# Pairing a minibinder with a strand of YigI

An exposed beta strand poses a chemical problem: a partner must replace the water around its backbone with well-aligned hydrogen bonds, while accommodating the acidic and nonpolar side chains nearby. Here that strand belongs to YigI, a medium/long-chain acyl-CoA thioesterase from Bacillaceae.

Target sequence: MDEKIMINKTKKAVQAHNNASPDLFLYSLMDFEFIYDEKEETVTLVVPITDVMYNQLGYIHGGIMAYIADTAMGHLCAAFNNEPSVTLELKTQFIKTATSGTLTAKASFIKKGGHVQFVECTIHNDKAQLLNKITGTFYSQGKA

Starting 63-residue binder: MRLRIRLRVTFKGNDYIIILYASLDDNGELTVDKIRMKSGYPILKEIAKSTNNTVIVEEVIIQ

Backbone model:
Amino acid sequence: MDEKIMINKTKKAVQAHNNASPDLFLYSLMDFEFIYDEKEETVTLVVPITDVMYNQLGYIHGGIMAYIADTAMGHLCAAFNNEPSVTLELKTQFIKTATSGTLTAKASFIKKGGHVQFVECTIHNDKAQLLNKITGTFYSQGKA
Amino acid sequence: MRLRIRLRVTFKGNDYIIILYASLDDNGELTVDKIRMKSGYPILKEIAKSTNNTVIVEEVIIQ
């Protein structure tokens, strides 16, 4: 990784984190882009693959894939359940690996309950091949 | 008619670029179909509650 480029990007990510509430450090560092579909009630999170995501074998770390899915699913709840939710559990199936290109994580509700949301997410590469299938359970306390 | 609208919103000293994909019907009613942004949806709710923001329409493209 180029040291000068990464230091500058890290500085910008710190600034984004400190200056705007939902622009967390990792969102900026990994160049997250969110697409909210109002008709379908889905969230798509687009993430370019960079080497900060790699495990020691040069594949994207499974924990990074889980983080991307959890983020998309959490934003789904925030946008369309009208209250923030916290993750209770995630189950991730790792179907195919990726090393380059772009990740597209799409989250949708299985069931949107009052306090508990059942959510699913898929992650595809830029060739539309399925990489991960995730399910999750989320909890919101703000309204009943 | 489908539109792509680029907004620059200044809120609490920060600029946010928000891309709206919208449909305009024959009665002039606008429906937002998709929202694309770097920031998450919760900041949009904070902006909508505020009376102290500036919205500039930078671009409107018919698609």
């Amino acid at each position: 990784m180029d040291e000068k480029i990464m230091i500058n990007k890290t500085k910008k990510a710190v600034q984004a984190h400190n200056n705007a509430s939902p622009d967390l450090f990792l969102y900026s560092l990994m160049d997250f882009e969110f697409i909210y579909d109002e008709k379908e009630e889905t969230v798509t999170l687009v993430v370019p693959i960079t080497d900060v995501m790699y495990n020691q074998l040069g594949y994207i770390h499974g924990g990074i894939m889980a983080y991307i899915a959890d983020t998309a699913m959490g934003h789904l709840c925030a946008a369309f359940n009208n209250e923030p939710s916290v993750t209770l559990e995630l189950k991730t199936q790792f179907i195919k690996t990726a090393t380059s290109g772009t990740l597209t994580a799409k989250a949708s509700f299985i069931k949107k309950g009052g306090h508990v949301q059942f959510v699913e997410c898929t992650i595809h590469n830029d060739k539309a091949q399925l990489l991960n299938k995730i399910t999750g359970t989320f909890y919101s306390q703000g309204k009943a | 008619m489908r539109l792509r609208i680029r907004l620059r919103v200044t809120f609490k000293g920060n600029d946010y670029i928000i891309i709206l994909y919208a449909s305009l019907d024959d009665n002039g009613e606008l429906t937002v179909d998709k929202i694309r942004m770097k920031s998450g949806y919760p900041i949009l709710k904070e902006i909508a509650k505020s009376t102290n923001n500036t919205v500039i329409v930078e671009e409107v493209i018919i698609q």

Every structure and binding outcome here comes from computation, not experiment.

Initially, binder Asp33, Ile35 and Met37 pair backbone to backbone with target Glu38, Tyr36 and Phe34, while the following loop and helix reach neighboring surfaces. Below, residues are the binder's unless marked as the target's, and each mutant is compared with the running best.

## Mutant 1

Q: Does leucine in place of Arg36, with threonine in place of Ile43, tighten the hold?

A: Seemingly not; the predicted grip loosens greatly. Strand residue Arg36 normally forms a salt bridge with target Glu33, and helix residue Ile43 rests on target Pro22. No reliable pose emerges, and either edit could be responsible.

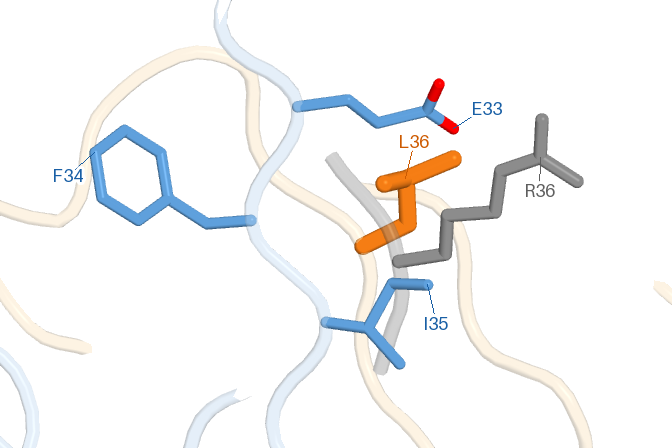
Leucine (orange) in place of Arg36 (gray), near target Glu33, Phe34 and Ile35 (blue). The close-ups each come from a single predicted structure, whose polar contacts are dashed; a bond that most other predictions lack is treated as absent in the text.

## Mutant 2

Q: How would binding shift with valine in place of Met37 and lysine in place of Ile43?

A: It is predicted to weaken. Valine preserves the strand pairing and the packing against target Tyr36. Lysine loses the nonpolar contact with target Pro22, making it the likelier cause.

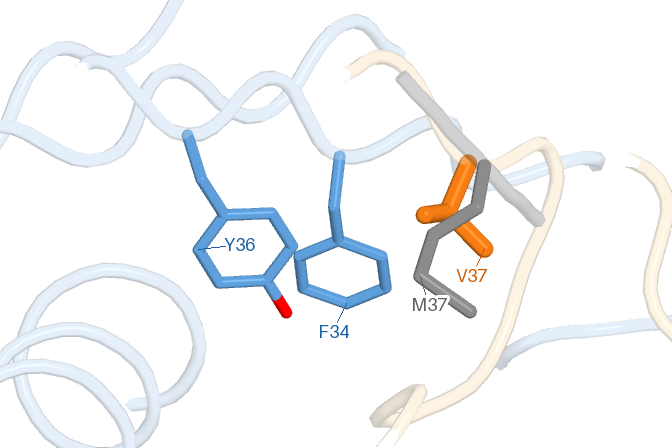
Valine in place of Met37, near target Phe34 and Tyr36.

## Mutant 3

Q: Which way does binding move with serine in place of Tyr16 and threonine in place of Ile35?

A: Sharply downward, by prediction. Tyr16 ordinarily covers target Ala20, and Ile35 pairs with target Tyr36. Small polar replacements may undermine both strands' packing, though no trustworthy pose shows how.

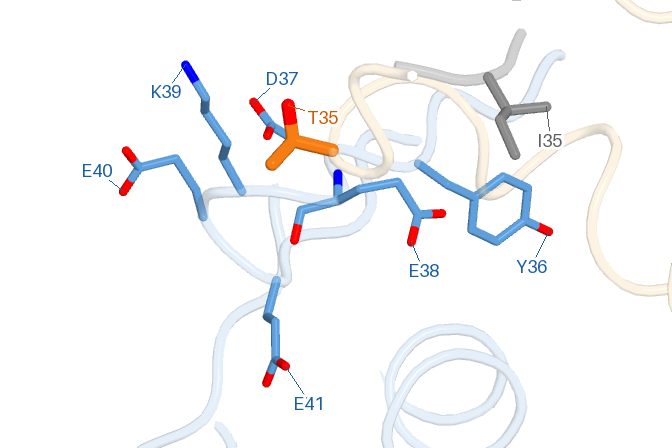
Threonine in place of Ile35, overlaid on the earlier pose near target Tyr36, Asp37 and Glu38.

## Mutant 4

Q: Does threonine in place of Ile35, with methionine in place of Lys38, give a firmer grip?

A: Apparently not; modelled binding is far weaker, with no dependable pose. Loop residue Lys38 only grazes the target beforehand, so suspicion falls on the repeated strand edit, which is never tested alone.

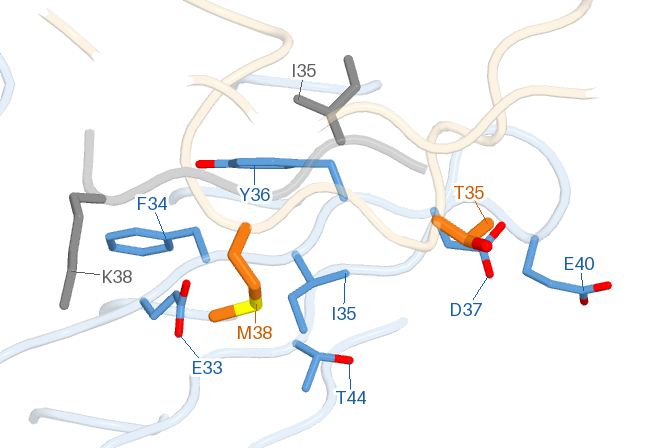
Methionine in place of Lys38 and threonine in place of Ile35, overlaid on the earlier pose along target Glu33 through Asp37.

## Mutant 5

Q: How would binding respond to leucine in place of Lys38 and lysine in place of Ile43?

A: It is expected to weaken greatly. The loop loses a charge, and another appears where isoleucine meets target Pro22. The binder's placement becomes too uncertain for contacts to explain the drop.

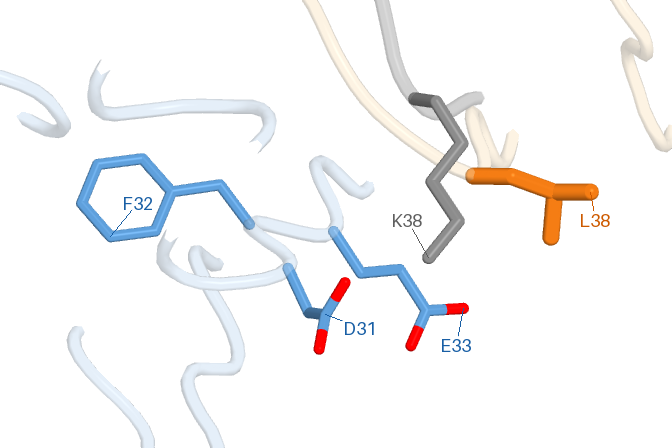
Leucine in place of Lys38, near target Asp31, Phe32 and Glu33.

## Mutant 6

Q: Which direction does binding take with glutamine in place of Asn14 and phenylalanine in place of Ser39?

A: Upward: predicted binding improves, and both edits enter the running best. On the second strand, Gln14 packs against target Asn19 instead of hydrogen bonding to its backbone. In the loop, Phe39 trades serine's hydrogen bond to target Asp23 for packing against target Leu24.

Ile43 also shifts from target Pro22 to that leucine, and Pro42 reaches target His75. Burying the leucine plausibly outweighs the lost bonds, although neither edit is isolated.

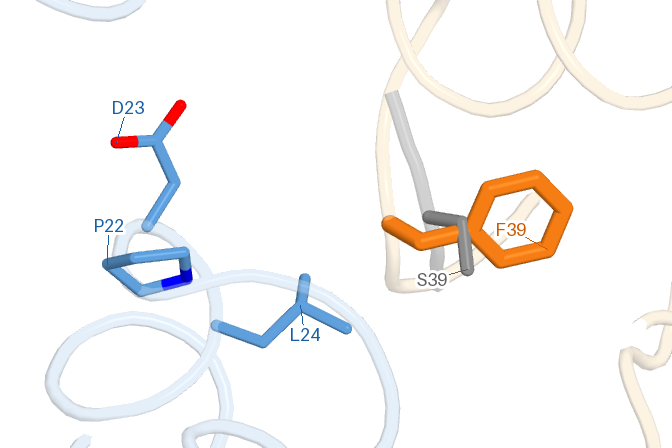
Phenylalanine in place of Ser39, near target Pro22, Asp23 and Leu24.

## Mutant 7

Q: Does phenylalanine in place of Met37, with glycine in place of Phe39, hold the target more tightly?

A: Seemingly not; the computed grip loosens. Phe37 keeps its backbone pairing but loses packing against target Tyr36, while glycine has no side chain to cover target Leu24. A new salt bridge from Lys34 to target Asp37 apparently cannot compensate.

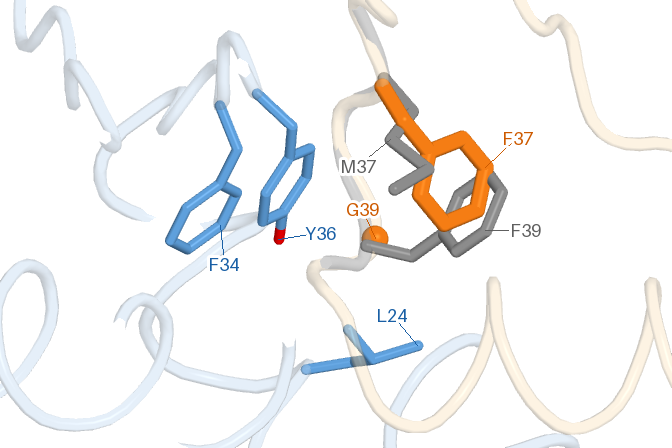
Phenylalanine in place of Met37 and glycine in place of Phe39, near target Leu24, Phe34 and Tyr36.

## Mutant 8

Q: How would binding change with tyrosine in place of Lys38 and arginine in place of Ile43?

A: It is predicted to fall steeply. Tyr38 gains packing against target Glu33, while Arg43 leaves target Leu24 to hydrogen bond with the backbone of target Ala20. Uncovering the leucine may cost more than these contacts return.

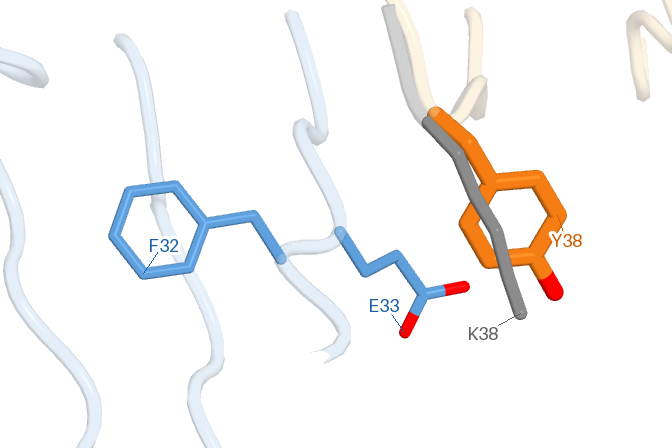
Tyrosine in place of Lys38, near target Phe32 and Glu33.

## Mutant 9

Q: Which way does binding go with arginine in place of Gly40 and alanine in place of Pro42?

A: Downward: modelled binding deteriorates. The binder sits differently, neither new residue makes a lasting contact, and proline's packing against target His75 and Ala78 disappears. Glycine and proline may help shape the turn into the helix.

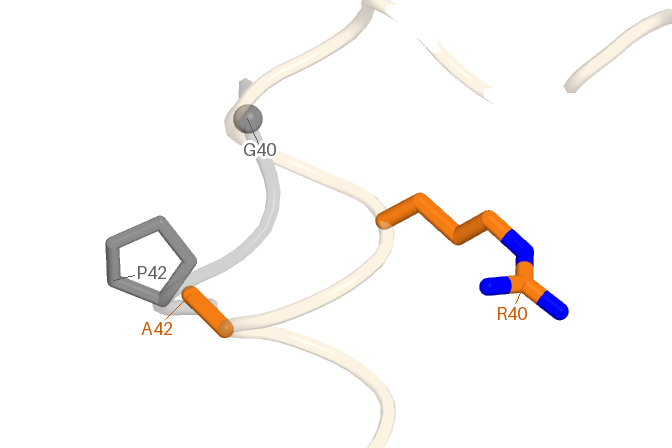
Arginine in place of Gly40 and alanine in place of Pro42, with the old binder overlaid on the new pose and no target residue nearby.

## Mutant 10

Q: Does arginine in place of Ile35, with valine in place of Pro42, strengthen the hold?

A: Apparently not; the predicted grip is much looser. The edits affect both the strand paired with target Tyr36 and the helix against target His75 and Ala78. Without a credible pose, the cause remains open.

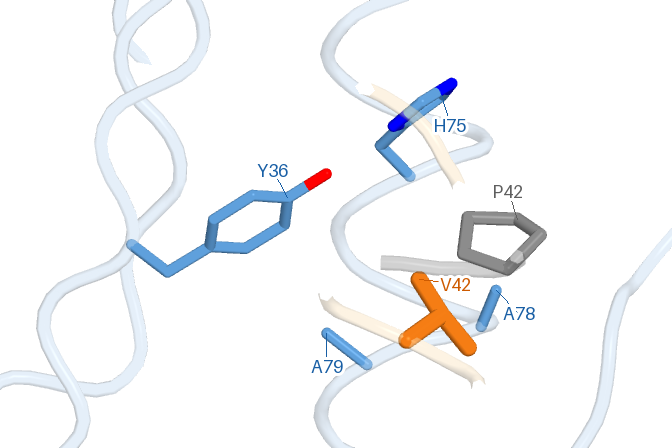
Valine in place of Pro42, near target Tyr36, His75, Ala78 and Ala79.

## Mutant 11

Q: How would binding shift with histidine in place of Val32 and arginine in place of Met37?

A: It is expected to weaken severely, and the pose becomes uncertain. Val32 only brushes target Glu38, whereas Met37 lies against target Tyr36, where a charged replacement may fit poorly.

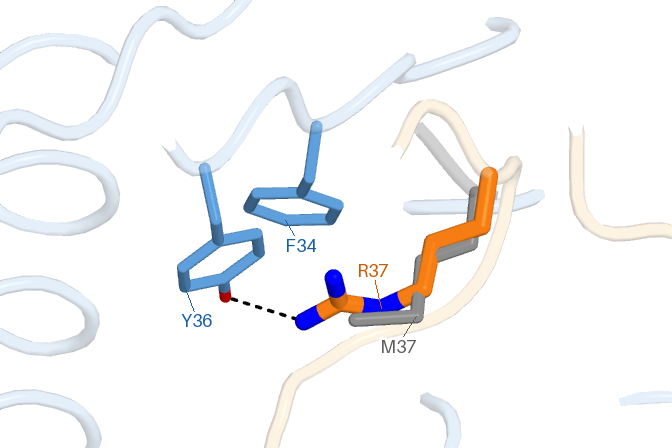
Arginine in place of Met37, near target Phe34 and Tyr36.

## Mutant 12

Q: Where does binding head with histidine in place of Arg36 and leucine in place of Lys38?

A: Far downward, by prediction, with no reliable pose. Shorter, mostly neutral histidine probably cannot reproduce the salt bridge to target Glu33. Lys38 may also matter despite its faint contacts, since every mutant replacing it fares much worse.

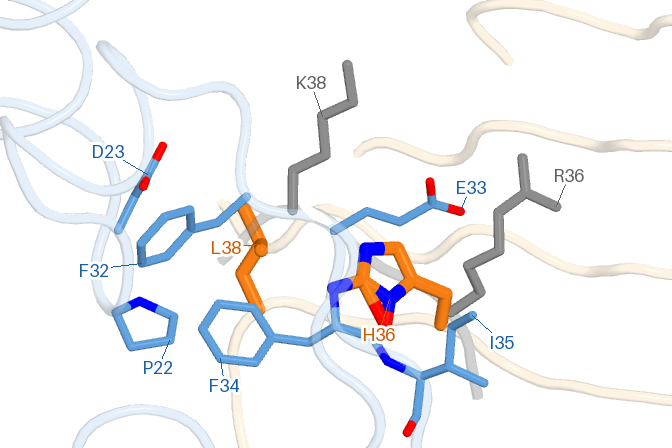
Histidine in place of Arg36 and leucine in place of Lys38, near target Asp23, Glu33 and Ile35.

## Mutant 13

Q: Does arginine in place of Gln14, with tryptophan in place of Tyr41, tighten binding?

A: Seemingly not; the computed grip loosens greatly. In an altered pose, Arg14 leaves target Asn19 for a salt bridge with target Asp23. Helix residue Trp41 loses tyrosine's contacts with target Tyr36 and Ala79. The new charge may favor a poorer arrangement.

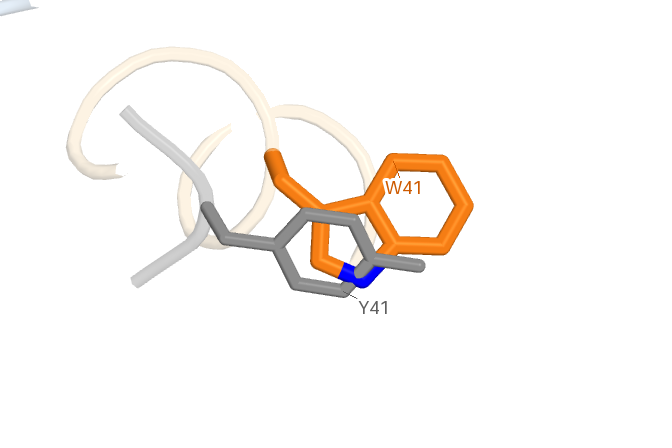
Tryptophan in place of Tyr41, with the old binder overlaid on the new pose and no target residue nearby.

## Mutant 14

Q: How would binding respond to proline in place of Gly40 and valine in place of Ile43?

A: It is predicted to weaken. Proline fills space that glycine leaves beside target Leu24, Tyr27, Phe34 and His75. However, Phe39 loses its packing against that leucine and the shorter Val43 scarcely reaches it, probably outweighing the gain.

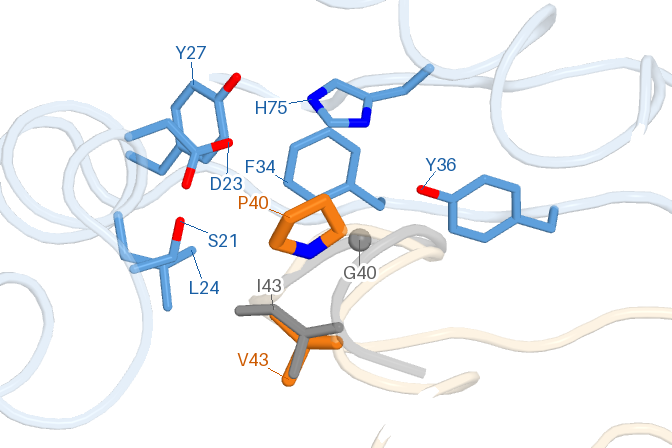
Proline in place of Gly40 and valine in place of Ile43, near target Leu24, Tyr27, Phe34 and His75.

## Mutant 15

Q: Which way does binding move with glutamate in place of Arg36 and leucine in place of Ile43?

A: Downward: modelled binding deteriorates. Glu36 still contacts target Ile35 but faces a like charge at target Glu33, presumably turning attraction into repulsion. Leu43 only skims target Leu24, and Phe39 loses its packing there.

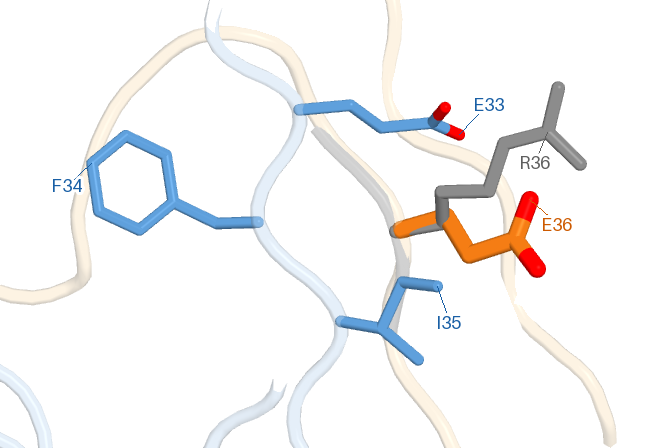
Glutamate in place of Arg36, near target Glu33, Phe34 and Ile35.

## Mutant 16

Q: Does valine in place of Met37, with tryptophan in place of Tyr41, grip more tightly?

A: Seemingly yes; predicted binding improves, and both edits are kept. Val37 retains its backbone pairing but gives up packing against target Tyr36. Trp41 preserves tyrosine's contacts, adds packing against target Ala78 and a hydrogen bond to that residue's backbone, and bonds through its own backbone to target His75. Meanwhile, Pro42 loses target His75 and Lys45 loses its bond to target Ala78.

Each edit also appears in a weaker mutant, so context seems important. Perhaps the smaller valine makes room for the broader ring.

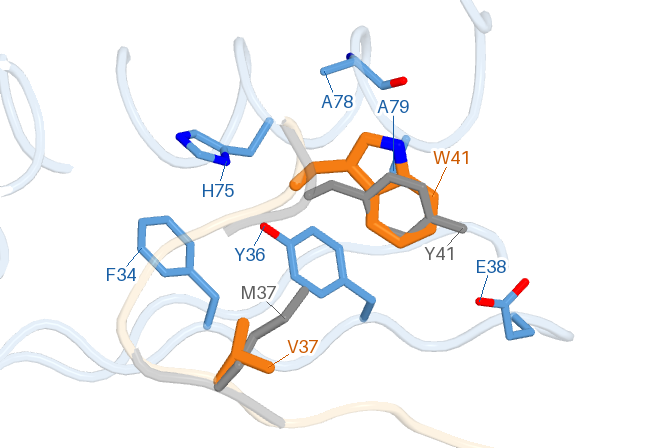
Tryptophan in place of Tyr41 and valine in place of Met37, near target Phe34, Tyr36, His75, Ala78 and Ala79.

## What the target favors

Mutant 16 is the overall best, with far better predicted binding than the start. It carries Gln14, Val37, Phe39 and Trp41.

Final sequence: MRLRIRLRVTFKGQDYIIILYASLDDNGELTVDKIRVKFGWPILKEIAKSTNNTVIVEEVIIQ

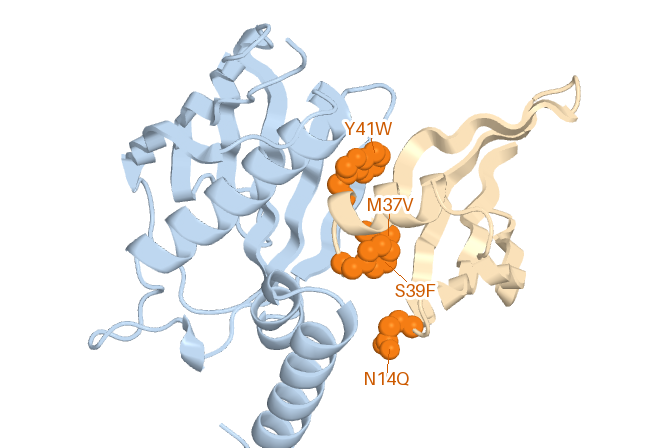
The final complex, with the target pale blue, the binder pale orange and side chains that differ from the start as orange spheres.

The predictions favor a paired strand through binder positions 33, 35 and 37, with isoleucine at 35, valine or methionine at 37, and arginine at 36 facing target Glu33. Beside it, they favor nonpolar cover for target Leu24 from Phe39 and Ile43, an aromatic ring at 41 against target Tyr36 and Ala79, and Gln14 against target Asn19.

Because edits come in pairs, individual preferences remain inferences. Still, the predictions favor keeping Tyr16, Lys38, Gly40 and Pro42, and avoiding polar residues at 35, an acid at 36, positive charge at 37 or 43, and new contacts that uncover target Leu24.